Side-chain swaps in a minibinder against Cys-tRNA(Pro)/Cys-tRNA(Cys) deacylase

The target, Cys-tRNA(Pro)/Cys-tRNA(Cys) deacylase from Bacillota: MAKKFKTNALRMLDKAKIAYSIKEYEYDEDHLDGRHVASQVDMVPEAIFKTLVLHDNHNEYLVCCVPVLEEIDLKKLAKLAGRKNVEMIHQKDLLPVTGYMRGGCSPVGMKKQFPTYMDESILKVDEVAFSAGKRGFQMIVKAQDILTYLNVETGDIIRK

The starting 87-residue minibinder: DDEVEARLEELEDALQMTVNNYYDAEDALEDFLLPGDGGDDDPFGYPGYDPHDPEDRLEMLEIMLDTLEKNFEEMIELIEEIIELIQ

Folding the sequences together gives this model.
Amino acid sequence: MAKKFKTNALRMLDKAKIAYSIKEYEYDEDHLDGRHVASQVDMVPEAIFKTLVLHDNHNEYLVCCVPVLEEIDLKKLAKLAGRKNVEMIHQKDLLPVTGYMRGGCSPVGMKKQFPTYMDESILKVDEVAFSAGKRGFQMIVKAQDILTYLNVETGDIIRK
Amino acid sequence: DDEVEARLEELEDALQMTVNNYYDAEDALEDFLLPGDGGDDDPFGYPGYDPHDPEDRLEMLEIMLDTLEKNFEEMIELIEEIIELIQ
């Protein structure tokens, strides 16, 4: 990739004048998991969030961000979002719905805006890492900036 | 400022997404042409994809190319809207 790499997520942060830094990490198609990412970006796993896409019983999409080593509690998410139930979308729908590939899904810069929810632990970190919109790249932002920018609802949505 | 400038920003956003999707598709095509099946189970928990199933890999590639086609259609529509607004 040329040194002029930019994703839609980073373009949106630039337009919003939100400061960020980039951390590149090595990956392969076999190892995109959160433990691998955390080991390479020199951040505590609690400050690295993964972005997941779900749909409700009416096929309305939702975006959910949780710490990279945690799992979503679907019932807690459905309750927070006011939905009867929610489930993960099929992987083949991720790209058409969001514009991002698995492992490169950012909560910023999707093709459309979707209701976005984040685990409340984000309120306990100063800086947070998300995918920058391309596998191999994390964007580091102030948690408060991203919460304000995305108009996020927070709550307890991880599985114990 | 006006609707034209807003549409131009939407067009720039669509173009950036198209560029990103093009590089994603290029990477996927290279992976598809090489020996091997790609990887382990999805660590993000998305169902409906088996990286060891050649039909799933082909479907994903088709989805990526279809996404590019739809991106171009969206950009054409935005251009047509801009033309109508400046006339």

The binder's first helix runs from target Arg11 and Lys15, past Asn8, to Lys134. The following loop sets binder Phe44 and Tyr46 against target Leu52 and its neighbours, and the second helix covers target Lys92, Leu95 and Pro96. All structures and binding outcomes here are computed, not measured. Each design makes its swaps in the running best, initially the starting binder.

1. D13E/G45A is predicted to diminish binding sharply. Binder Asp13 pairs with target Arg11 and Lys15, whereas the longer glutamate keeps only the Lys15 bridge. Ala45 makes no lasting contact and may restrict the binder's loop, so either swap could be responsible.

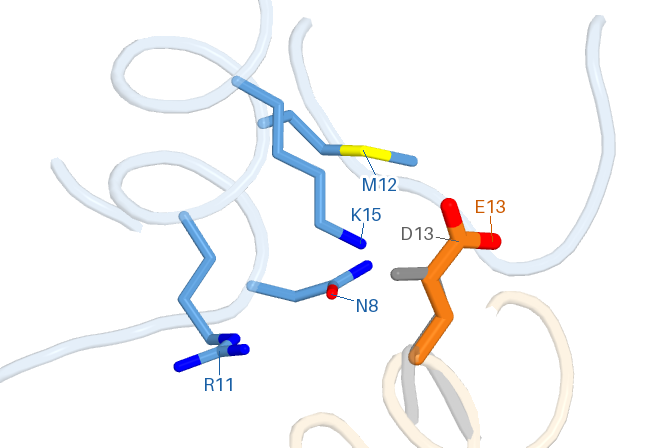
D13E beside target Arg11, Met12 and Lys15, with the old side chain gray, the new one orange and target residues blue. The close-ups each come from a single predicted structure, whose polar contacts are dashed; some don't hold up in repeat predictions, and the text doesn't count them.

2. D27E/D37G is predicted to improve binding and becomes the running best. Binder Glu27 trades a salt bridge with target Lys134 for one with Arg135, and hydrogen-bonds to target Tyr27. Glycine removes a binder carboxylate from beside target Asp30. Longer reach and less repulsion may both help.

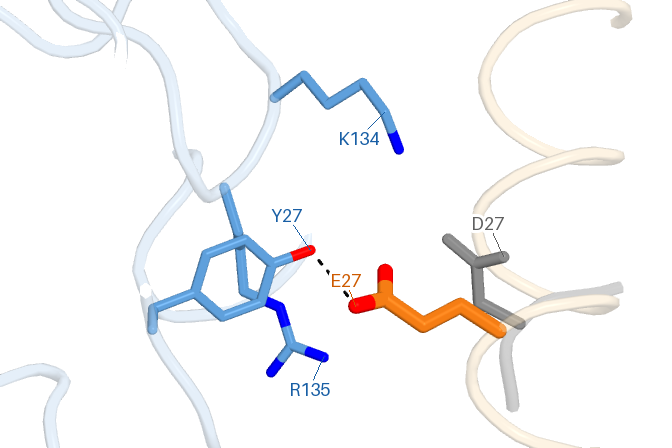
D27E with target Tyr27, Lys134 and Arg135.

3. Q16E/F44I/Y46F/Y49Q is strongly disfavored by the calculation. The binder cannot be placed reliably, so only the old contacts offer clues. Its Tyr46 hydrogen-bonds to the target Val53 backbone, and phenylalanine lacks the hydroxyl for this. The loop also loses the ring lying against target Leu52 and Arg102.

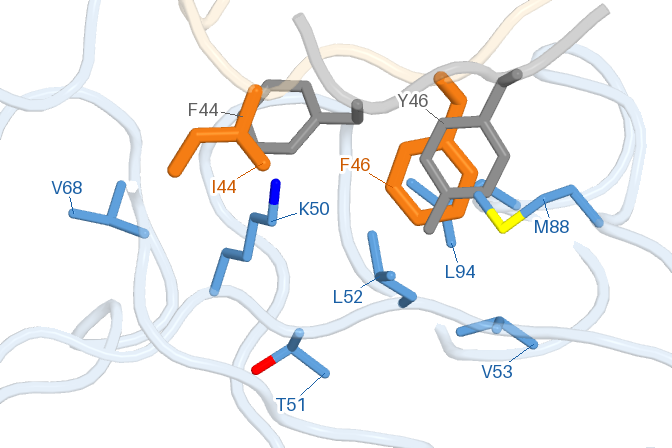
Y46F and F44I near target Lys50, Leu52, Val53 and Met88.

4. With E12R/M64V, predicted affinity is higher, and both swaps carry forward. Binder position 12 gives up its salt bridge to target Arg11, while Val64 keeps target Leu95 but loses Met101. These losses do not explain the gain, which may come from new hydrogen bonds joining binder Asn20 and Asn21 to target Asn8.

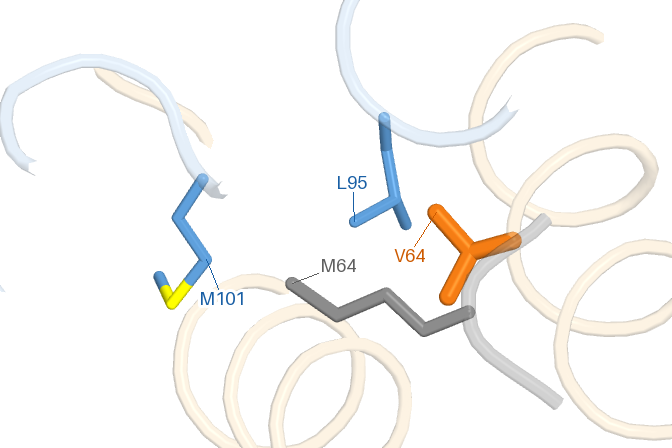
M64V with target Leu95 and Met101.

5. The predicted effect of D40N/F44Q is negative. Binder Phe44 rests against target Leu52, Arg102 and Gly103, but the polar glutamine moves to Glu71 and Ile72. Binder Asn40 now touches target Arg102, though Asp42 loses its salt bridge there. The new contacts seem a poor exchange.

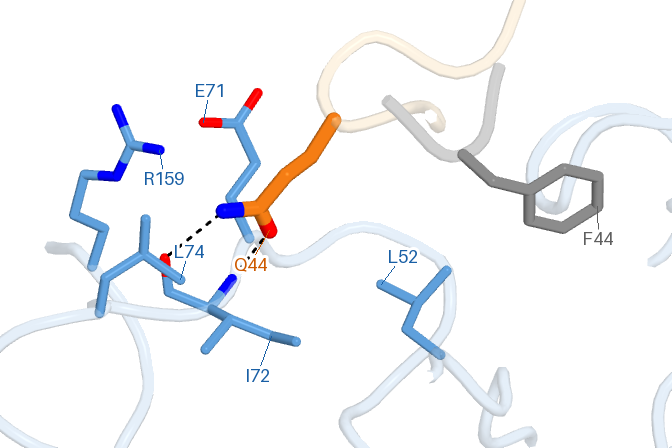
F44Q near target Leu52, Glu71 and Ile72, with the old binder superposed on the new pose.

6. D31T/Y49P is predicted to impair binding severely. In the running best, binder Asp31 bridges to target Arg135 and touches Met101, and neutral threonine only grazes them. Proline largely gives up the contact between binder Tyr49 and target Gln91, and may also distort the loop.

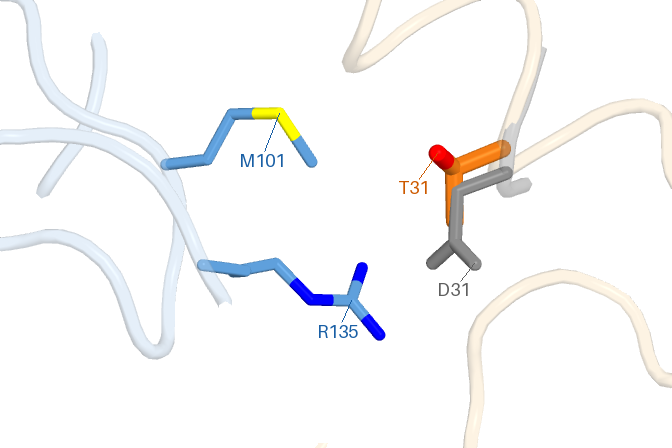
D31T with target Met101 and Arg135.

7. For M17Y/D24P/E27K/N71I, predicted affinity is far lower, and no dependable pose emerges. Proline probably disrupts the binder's first helix, lysine reverses a charge that paired with target Lys134, and isoleucine cannot keep the side-chain hydrogen bond to target Lys111. The tyrosine cannot be judged in this company.

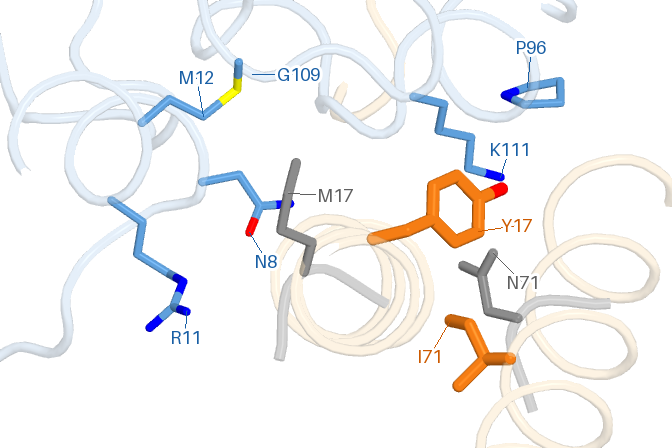
M17Y and N71I near target Asn8, Met12 and Lys111, with the variant superposed on the earlier design's pose.

8. Q16D/P47F has a large negative predicted effect, although binder Asp16 gains a salt bridge to target Arg11. Binder Phe47 keeps the backbone hydrogen bond to target Gln91 but loses proline's fit against Met88 and His90. Nearby, binder Phe44 leaves target Leu52 and Arg102, suggesting that the loop is unseated.

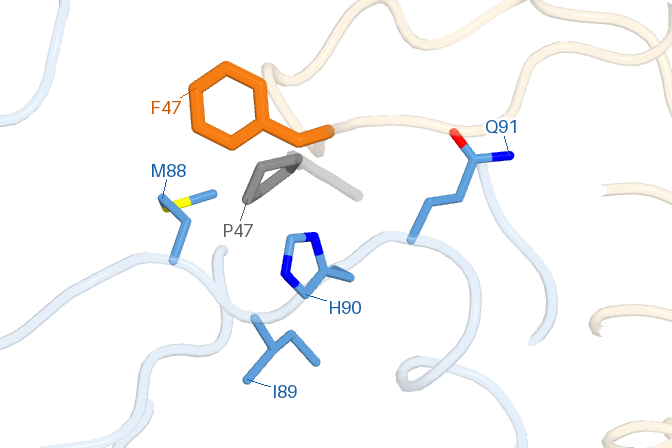
P47F with target Met88, His90 and Gln91.

9. D13E/D40H/F44I/Y49K is predicted to diminish binding greatly. Binder Glu13 again holds only part of the basic pair, this time target Arg11. Binder Ile44 moves from the target Leu52 patch to Tyr25, Val37 and Val68, and binder Pro47 loses its backbone bond to target Gln91. Lys49 bonds there instead and binder His40 reaches target Glu29 and Leu32, apparently without compensating.

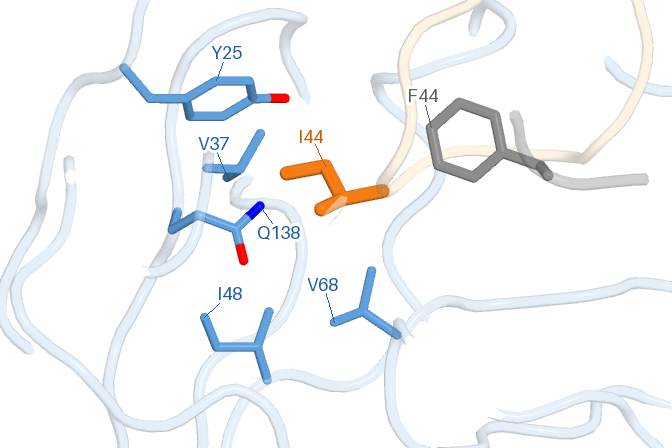
F44I near target Tyr25, Val37, Val68 and Gln138, with the old binder superposed on the new pose.

10. Q16V/M17H leaves predicted affinity about unchanged, so the running best stays. Valine touches target Arg11, as glutamine did. Binder His17 loses methionine's contact with target Met12 but hydrogen-bonds to Asn8 and the Gly109 and Met110 backbones. The cost of desolvating these polar groups may offset the new bonds.

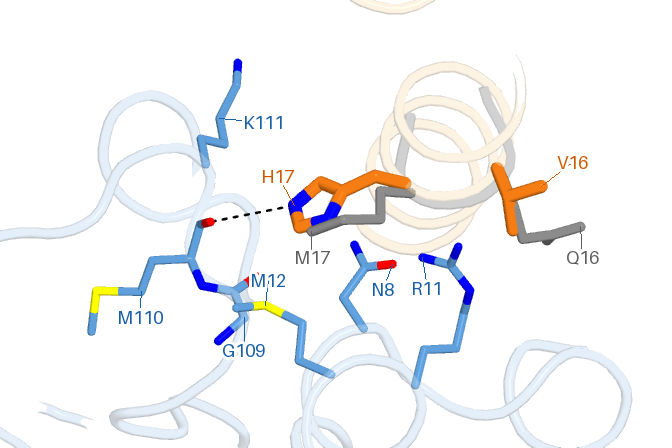
M17H and Q16V with target Asn8, Arg11, Gly109 and Met110.

11. The calculation heavily disfavors D13G/Y49W. Glycine forfeits the salt bridges to target Arg11 and Lys15 and tends to destabilize helices. Binder Trp49 still touches target Gln91, but binder Asp42 and Phe44 both release target Arg102, so helix and loop may each suffer.

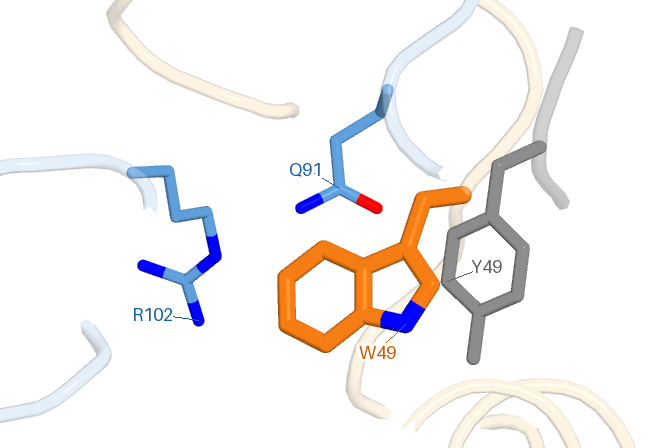
Y49W with target Gln91 and Arg102.

12. M17F/P35Y/D40P/P43E is predicted to boost binding and becomes the running best. Binder Phe17 keeps target Asn8 and exchanges Met12 for Gly109 and Lys111, where a flat ring can lie along backbone and aliphatic atoms. Binder Tyr35 reaches target Glu29, and Glu43 hydrogen-bonds to the backbones of target Leu32 and Asp33, despite the latter's like charge. Binder Pro40 has no persistent contact. No single swap can take the credit.

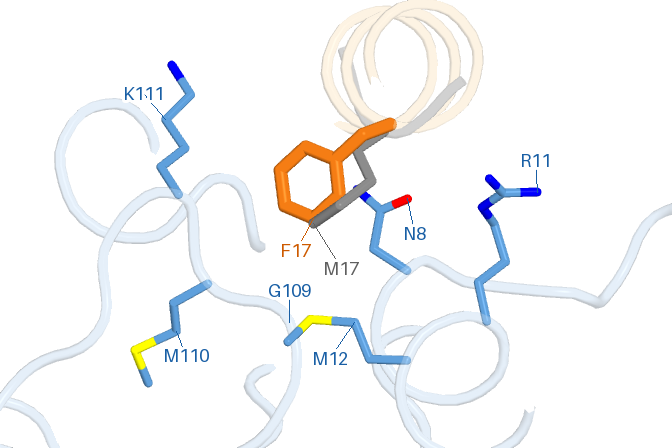
M17F with target Asn8, Met12, Gly109 and Lys111.

13. With N21A/D24E/F44P/N71L, predicted affinity is lower. Removing the binder's amides at 21 and 71 costs hydrogen bonds to target Asn8 and Lys111, and proline vacates the target Leu52 patch. The binder shifts, and a new bond from its Glu24 to the target Asn8 backbone seems insufficient.

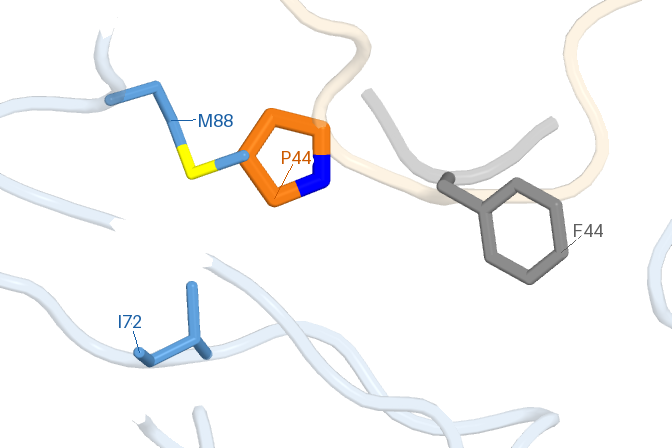
F44P near target Ile72 and Met88, with the old binder superposed on the new pose.

14. E27S/Y46K is predicted to impair binding greatly. Binder Tyr46 nestles among target Leu52, Met88, Ile89 and Leu94, whereas lysine turns to Glu87 and His90. Its salt bridge to target Glu87 probably cannot replace that hydrophobic burial, and serine also loses the bridge to target Lys134.

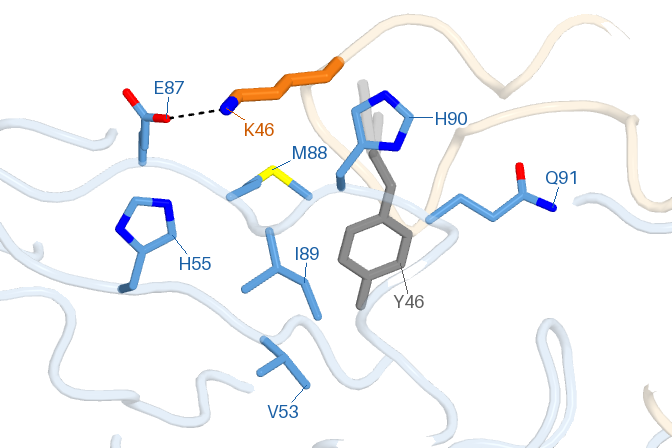
Y46K with target Val53, Glu87, Met88 and His90.

15. The predicted effect of F17M/Y35W/F44R/T67H is strongly negative. The pose moves, and binder Arg44 only brushes the target, plausibly because a patch bordered by target Arg102 suits a neutral ring better than a cation. Binder Met17 returns to target Met12, while Trp35 and His67 retain contact with target Glu29 and Leu95, respectively.

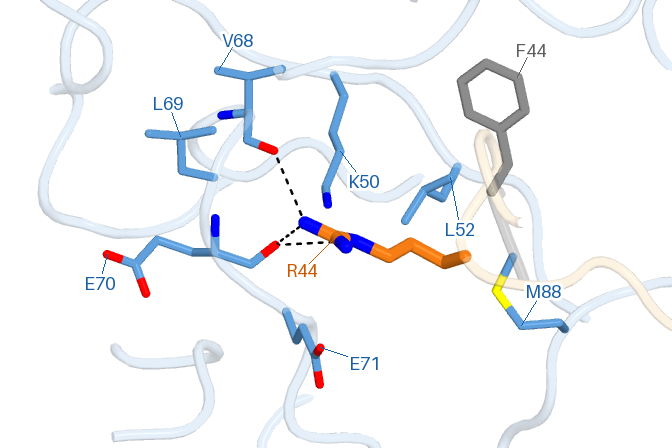
F44R with target Leu52, Glu71 and Met88.

16. D31K/Y35I/G39N/Y46L is strongly disfavored by the calculation. Binder Leu46, though hydrophobic, loses target Leu52, Met88 and the Val53 hydrogen bond. The swaps at 31, 35 and 39 give up the salt bridge to target Arg135, the contact with Glu29 and a hydrogen bond to Gln91, respectively, and the binder settles differently.

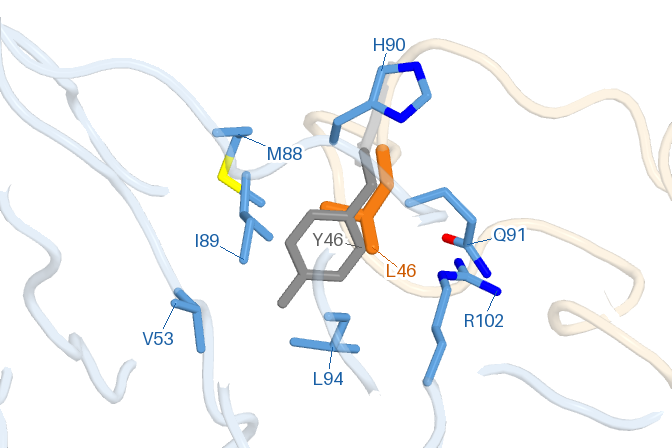
Y46L with target Val53, Ile89, Gln91 and Leu94.

17. For F17W/N20Y, predicted affinity is much lower. Binder Tyr20 leans on target Arg11, abandoning asparagine's hydrogen bonds to target Lys6 and Asn8, and tryptophan loses target Lys111. The pose shifts and binder Asp13 loses its salt bridges, suggesting that these rings together are too bulky.

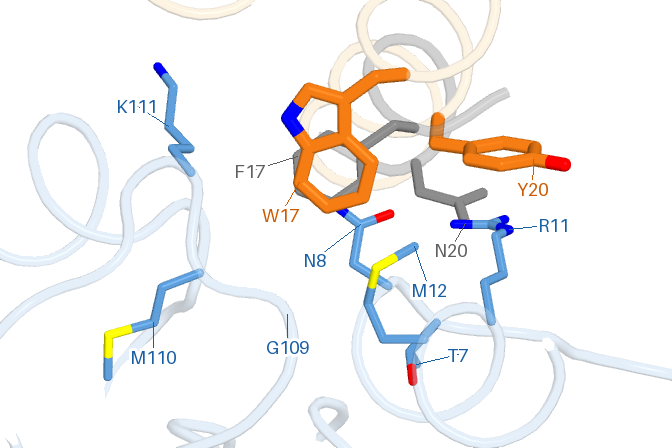
F17W and N20Y with target Asn8, Arg11, Met12 and Lys111.

Design 12 is the best overall, with a confidently modelled interface and far higher predicted affinity than the start. It carries E12R/M17F/D27E/P35Y/D37G/D40P/P43E/M64V.

Its sequence: DDEVEARLEELRDALQFTVNNYYDAEEALEDFLLYGGGGPDDEFGYPGYDPHDPEDRLEMLEIVLDTLEKNFEEMIELIEEIIELIQ

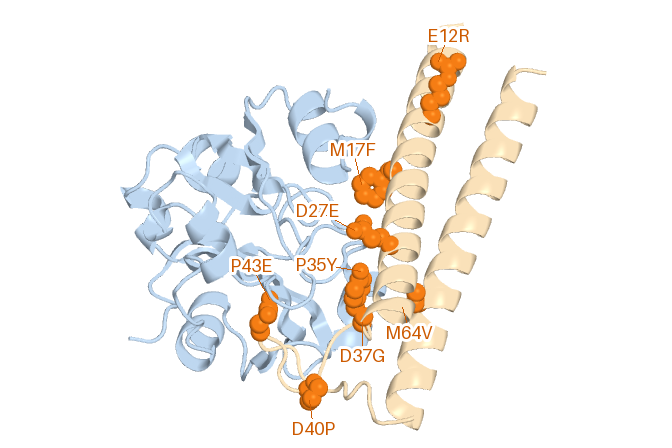
The final complex, with the target pale blue, the binder pale orange and side chains that differ from the start as orange spheres.

Because swaps always come in groups, preferences at single positions are inferences. In the binder's loop, the predictions favor Phe44 against target Leu52 and Arg102, and Tyr46 with its ring among hydrophobic residues and its hydroxyl at the target Val53 backbone. Binder Pro47 and Tyr49 flank target Gln91, and binder Asp42 pairs with target Arg102.

Along the first helix, they favor binder Asp13, Glu27 and Asp31 opposite the target's basic residues, with binder Phe17 and the small amides Asn20 and Asn21 around target Asn8. On the second, compact Val64 suffices at target Leu95, and binder Asn71 bonds to target Lys111. The predictions argue against replacing the loop's aromatics, neutralizing or reversing the acids at 13, 27 and 31, and crowding target Asn8, even when a new salt bridge appears elsewhere.